Researcher: What is the target, and where does the binder sit?

Modeller: It is a bacterial ACT domain-containing protein, possibly just one domain of it. The binder, a nanobody, is modelled against several strands, their neighbouring loops and a small part of a helix. All structures here are generated by computer, and all binding effects are predictions drawn from them, not measurements.

Researcher: Numbering runs sequentially along each chain, without an antibody scheme.

The target sequence is: MPKTTQLTLTLESKPGVLAKISQALAGAGVNITAICAAETAGRGKIRMVVSDPARAKEALTAAKLRCGEEPALMVTLEDRPGALARVAEKLAAAKINIKCAYATTGGMGGSTTVVLSVSNVDKAASVLGV

The starting nanobody, our first incumbent, is: QVQLQESGGGLVQAGGSLRLSCAASGRSIKDYDVGWYRQAPGKERELVATIDDLGVPDYADSVRGRFTIARDNAKNTVYLQMNSLNPEDTAVYYCNAVLEGGLFMPPLEYWGQGTQVTVSS

Folding the sequences together gives this model.
Amino acid sequence: MPKTTQLTLTLESKPGVLAKISQALAGAGVNITAICAAETAGRGKIRMVVSDPARAKEALTAAKLRCGEEPALMVTLEDRPGALARVAEKLAAAKINIKCAYATTGGMGGSTTVVLSVSNVDKAASVLGV
Amino acid sequence: QVQLQESGGGLVQAGGSLRLSCAASGRSIKDYDVGWYRQAPGKERELVATIDDLGVPDYADSVRGRFTIARDNAKNTVYLQMNSLNPEDTAVYYCNAVLEGGLFMPPLEYWGQGTQVTVSS
């Protein structure tokens, strides 16, 4: 499942925002598969992959939180040294910027699934053979 | 280099409306998050509204329902429609554009020079 829908929130960085998001999604029965929160210039970006994007957007809107949708890649990495480095090297050679890389909450067996938020998802998928 | 030029400020009576423009030049800002900030005399600069590169707006509670931010990427311009103005909205309004960096790339941030908005009683 190479491409996935990422929800992105851009909002003022304040304590408690992540709790508010988590509570809204829990109330709607939506699981968070992966989440990343970052801050740039006093503004927060929260990126997540969820079990039901449409229900998630509805629940967030009811909590007065707006989000956008954009594609991201889910990449399964071998449980071996250098797996992430190989992915990063391929993307760098193709001049694809990695905005964010974050792990899923499930599956810790012999492999790890990572969400890549990148500047060009279609090119990244092609370069990585996914 | 991105240069930002605000316009549309002025004097307006309470209850009135103004539309601010933030015109960008040099490069396209379609991939930038754009925000409007304001600074009243003797107060700290505060965020008023943002619109991200996905076109999703967000607003400070003090202006929610009265102000609308929109972007027109074809014109390389972001607008702030301000309705139902009151004297507490009096401030210098600044446009800000931020390009999010990457894992090893710093972000880029640009500011306009500001435009005065004065709301009389």

What does L54S in CDR2 do?

Modeller: It is predicted to be severely damaging. The binder's Leu54 rests against target Thr8, Gly68 and Glu70, whereas with serine the nanobody cannot be placed reliably. A small polar side chain probably covers this patch poorly. Leucine stays.

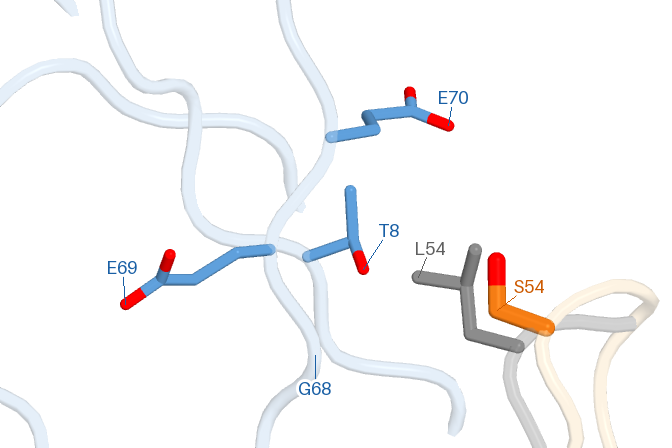
L54S is shown with the old side chain gray, the new one orange, and target Thr8, Gly68, Glu69 and Glu70 blue. Each close-up shows one of several predicted models, with close polar atoms joined by dashes; some don't hold up in repeat predictions, and the text doesn't count them.

Researcher: And P57I, further along that loop?

Modeller: The modelled interface deteriorates, so the edit is dropped. Proline and isoleucine both merely graze target Arg66, so contacts do not explain it. Proline's restricted backbone may help shape CDR2.

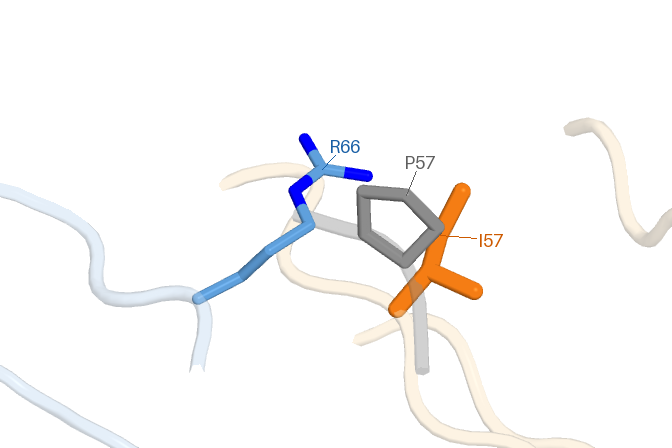
P57I is shown beside target Arg66.

Researcher: What about V34T/L54F?

Modeller: The pair is predicted to impair binding greatly, and the incumbent stands. Binder Val34 in CDR1 only brushes target Arg43, while Leu54 covers the patch around target Gly68. With both replaced, no dependable arrangement emerges. A rigid aromatic ring may fit that patch badly, but the threonine could also be responsible.

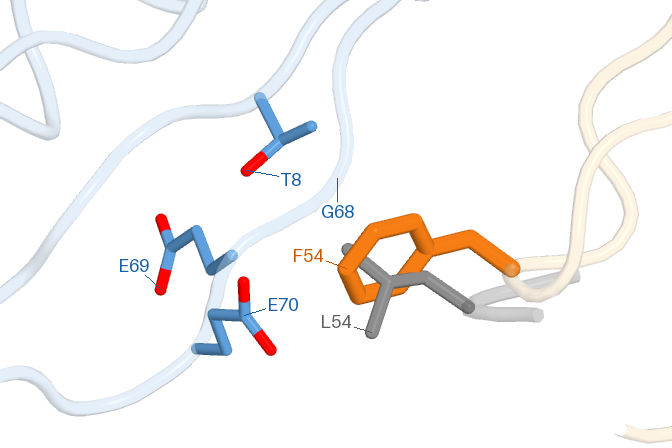
L54F is shown with target Thr8, Gly68, Glu69 and Glu70.

Researcher: How does D53Y fare?

Modeller: The modelled interface improves, making this design the incumbent. Asp53 in CDR2 hardly reaches target Lys45 and Lys99. Tyrosine lies against target Lys45 and Glu70 and hydrogen-bonds to Arg47 and Glu70, while binder Pro57 settles against target Arg66. The likely benefit is a longer side chain offering both a ring and a hydroxyl, with less negative charge near Glu70.

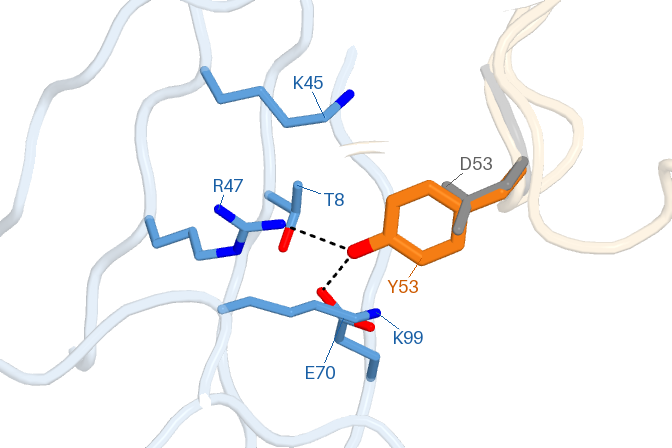
D53Y is shown among target Thr8, Lys45, Arg47, Glu70 and Lys99.

Researcher: What happens next door with D52H?

Modeller: It is predicted to be highly damaging and is discarded. Binder Asp52 touches and hydrogen-bonds to target Thr10, but the histidine design has no trustworthy placement. The bulkier ring or the loss of negative charge near target Lys45 could be the cause.

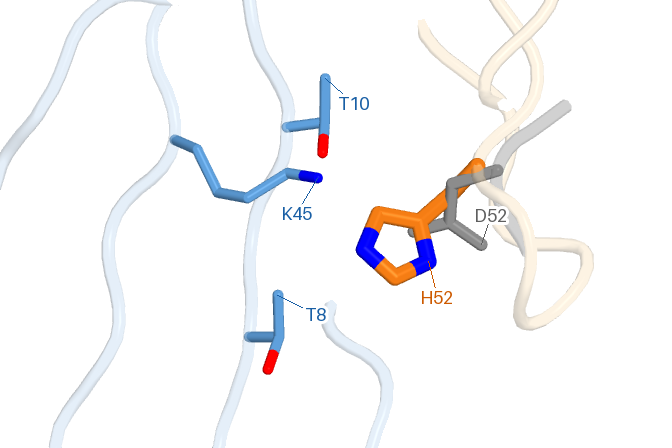
D52H is shown with target Thr8, Thr10 and Lys45.

Researcher: And V56I, also in CDR2?

Modeller: It is predicted to be tolerated, without benefit. Valine already meets target Arg66 and Cys67, and isoleucine extends that contact to Gly68. The extra reach apparently adds little, so valine stays.

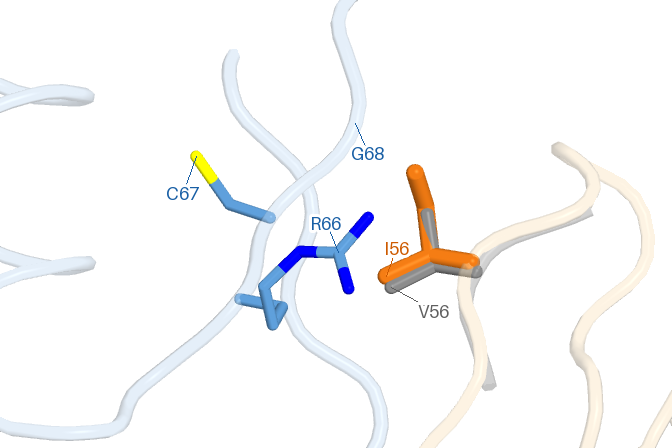
V56I is shown against target Arg66, Cys67 and Gly68.

Researcher: What does T50I do at the start of CDR2?

Modeller: It is predicted to improve binding and joins D53Y in the incumbent. Threonine leans on target Arg43, and isoleucine reaches target Leu11 as well. Exchanging a hydroxyl for hydrocarbon plausibly suits that leucine and the arginine's nonpolar stem. Elsewhere, framework Tyr37 gains a hydrogen bond to target Arg43, while binder Pro57 eases away from target Arg66.

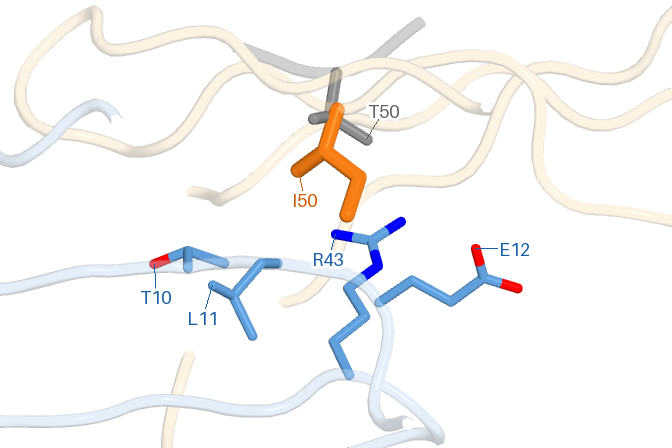
T50I is shown with target Thr10, Leu11, Glu12 and Arg43.

Researcher: How about V98I in CDR3?

Modeller: The modelled interface is about as good as before. Valine skims target Thr40, Ala41 and Arg43, while the larger isoleucine sits more firmly on Arg43. That closer contact brings no evident advantage, and the edit is left out.

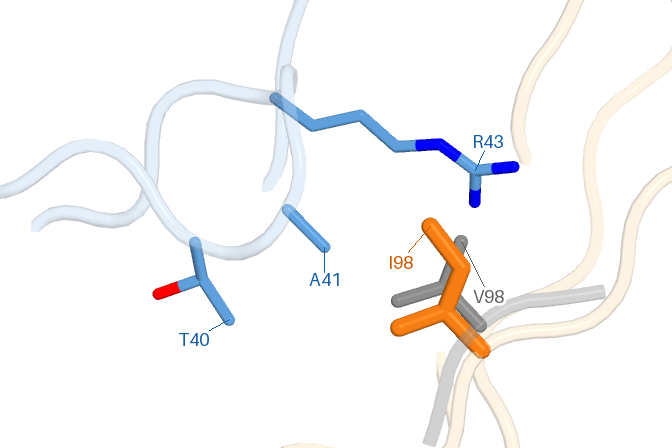
V98I is shown near target Thr40, Ala41 and Arg43.

Researcher: And E109D, later in CDR3?

Modeller: Predicted binding is essentially unchanged. Either acid makes only glancing contact with target Ala41, so shortening this peripheral side chain while keeping its charge seems unimportant. The incumbent keeps Glu109.

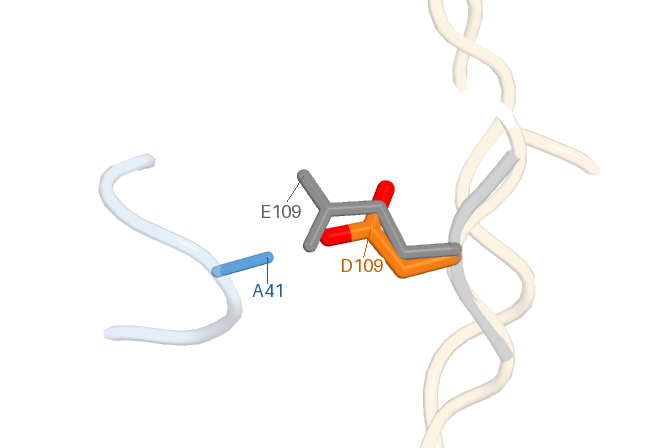
E109D is shown beside target Ala41.

Researcher: Back in CDR2, what does V56L give?

Modeller: It is predicted to impair binding, so valine remains. Leucine retains the contacts with target Arg66 and Cys67 and adds Gly68, just as the tolerated isoleucine does. The difference may therefore be shape: valine and isoleucine branch next to the backbone, whereas leucine branches further out.

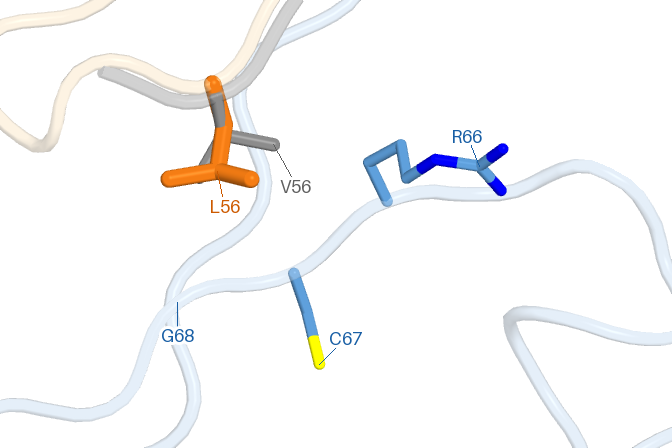
V56L is shown against target Arg66, Cys67 and Gly68.

Researcher: What comes of L54G/F104P?

Modeller: The modelled interface deteriorates, and neither edit is kept. Glycine has no side chain to replace leucine's contacts with target Thr8, Gly68 and Glu70. In CDR3, Phe104 rests on target Ala92 in the helix, while proline only brushes target Asn97.

Hydrogen bonds from binder Asp52 to target Thr10 and binder Tyr53 to target Arg47 also disappear. Gains elsewhere, including a salt bridge from framework Asp61 to target Lys14, do not compensate. Lost hydrophobic coverage is a reasonable explanation, though the edits cannot be separated.

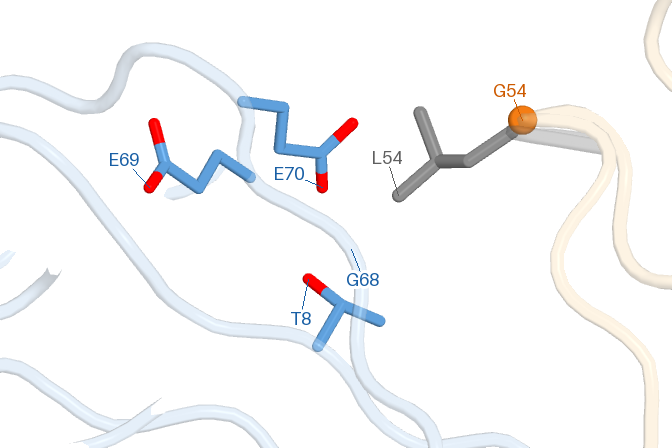
L54G is shown with target Thr8, Gly68, Glu69 and Glu70.

Researcher: What comes of D58N/F104L?

Modeller: The pair is predicted to be advantageous and enters the incumbent. In CDR2, Asp58 lies against target Leu11. Asparagine keeps that contact, meets target Arg66 and hydrogen-bonds to the backbone of target Thr10 and Arg66. Unlike aspartate, its amide can donate hydrogen bonds as well as accept them, which may suit exposed backbone.

In CDR3, Leu104 keeps phenylalanine's contact with target Ala92 and adds Lys95, Ile96 and Asn97, with a backbone hydrogen bond to Asn97. Framework Arg64 also meets target Lys64, and binder Val98 closes on target Arg43. Binder Ile50 shifts from target Leu11 to Thr10, and binder Asp52 loses its hydrogen bond to Thr10. Neither edit can be credited alone.

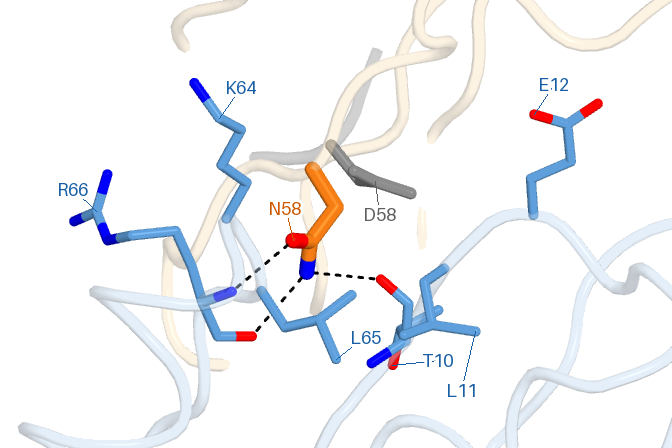
D58N is shown among target Thr10, Leu11, Glu12, Lys64, Leu65 and Arg66.

Researcher: How does D52Q compare with that design?

Modeller: It is predicted to be damaging, so Asp52 stays. Aspartate sits against target Thr10, whereas glutamine reaches to target Thr8 and hydrogen-bonds to its backbone. Binder Asp33 gains a hydrogen bond to Thr10, but binder Tyr53 loses its bond to target Arg47. Taken with the histidine result, this suggests a preference for a short side chain, an acidic one, or both.

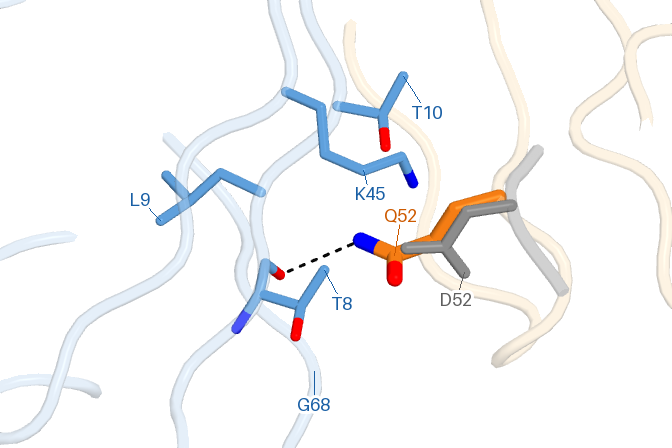
D52Q is shown with target Thr8, Leu9, Thr10, Lys45 and Gly68.

Researcher: What about L103A in CDR3?

Modeller: It is predicted to be tolerated, though it does not displace the incumbent. Leu103 lies against target Ile98 and makes backbone hydrogen bonds with Asn97 and Ile98. Alanine scarcely reaches Ile98, and binder Leu104 loses its hold on target Lys95 and Asn97. A new contact between binder Pro107 and target Thr40 may compensate in part, but the contacts do not fully explain the even outcome.

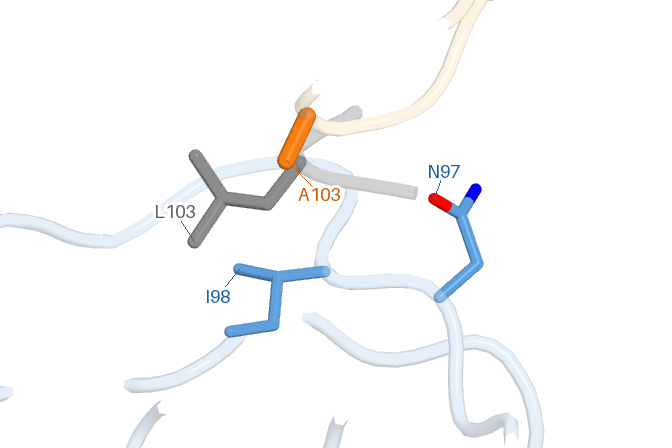
L103A is shown beside target Asn97 and Ile98.

Researcher: And Y53L/N58R, both in CDR2?

Modeller: The modelled interface deteriorates sharply, and the pair is rejected. Leucine cannot reproduce tyrosine's hydrogen bonds to target Arg47 and Glu70, and only grazes Glu70 and Lys99. Arginine still touches target Leu11 but lacks asparagine's bonds to the backbone of Thr10 and Arg66. Binder Asp52 regains its bond to target Thr10, while framework Arg64 parts from target Lys64. The lost polar contacts probably matter, although each edit's share is unknown.

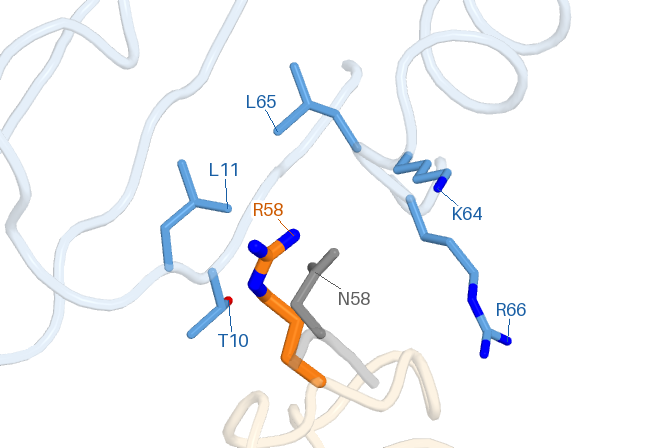
N58R is shown with target Thr10, Leu11, Lys64, Leu65 and Arg66.

Researcher: What does V34L do in CDR1?

Modeller: It leaves predicted binding about level, and valine is retained. Valine is only just in reach of target Arg43, and leucine makes no consistent target contact, although binder Ile50 regains target Leu11. This side chain seems to contribute little directly.

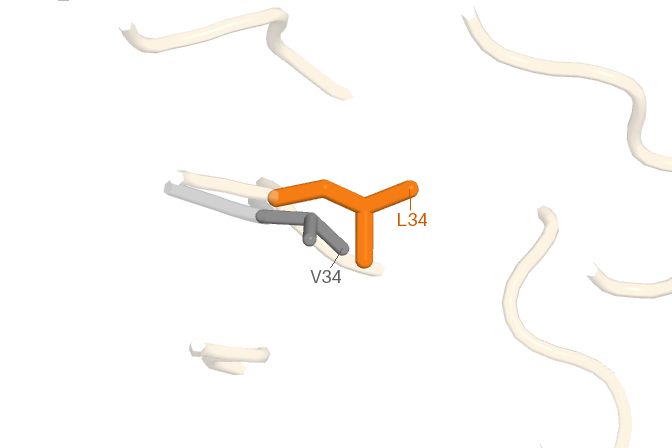
V34L is shown with no target residue close enough to be drawn.

Researcher: And I50P in CDR2?

Modeller: The modelled interface holds steady, so the incumbent keeps isoleucine. Ile50 contacts target Thr10 and Arg43, while proline retains only Thr10. Binder Asp52 and Val98 also loosen from target Thr10 and Arg43, respectively. Why these losses cost so little is unclear, but since isoleucine outperforms threonine and proline matches isoleucine, nonpolar character may matter more than exact shape.

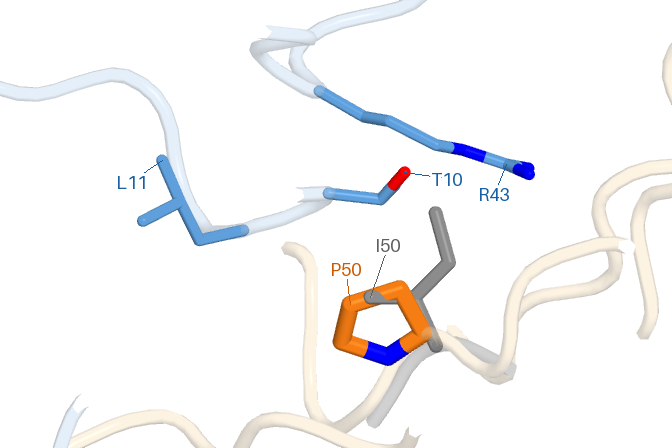
I50P is shown with target Thr10, Leu11 and Arg43.

Researcher: Which design comes out best overall?

Modeller: The one carrying T50I/D53Y/D58N/F104L. It is predicted to improve binding greatly over the start, and its interface is modelled with confidence.

Its sequence is: QVQLQESGGGLVQAGGSLRLSCAASGRSIKDYDVGWYRQAPGKERELVAIIDYLGVPNYADSVRGRFTIARDNAKNTVYLQMNSLNPEDTAVYYCNAVLEGGLLMPPLEYWGQGTQVTVSS

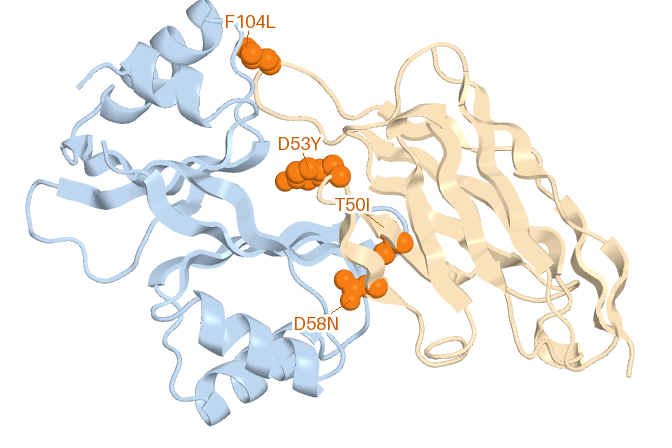
The whole final complex is shown with the target pale blue, the binder pale orange and the side chains that differ from the start as orange spheres.

Researcher: What does this target want from a binder?

Modeller: The predictions favor a CDR2 that combines nonpolar coverage with well-placed hydrogen bonds. That means a nonpolar residue at binder position 50, the short acid Asp52 by target Thr10, and Tyr53 reaching target Arg47 and Glu70. They also favor binder Leu54 over the patch around target Gly68, valine or isoleucine at 56, and proline at 57. Binder Asn58 and Leu104 are favored as a pair, the amide meeting target backbone and the leucine lying by target Ala92 and Lys95 to Asn97.

Around these, binder Asp33, Asp61 and Glu100 form modelled salt bridges with target Lys45, Lys14 and Arg47, respectively, though no edit tests them. The single edits at binder positions 34, 98, 103 and 109 make little difference.

The predictions argue against histidine or glutamine at 52, serine at 54, leucine at 56 and isoleucine at 57. Glycine or phenylalanine at 54, and leucine at 53 with arginine at 58, also look unfavorable, but that evidence comes only from paired edits.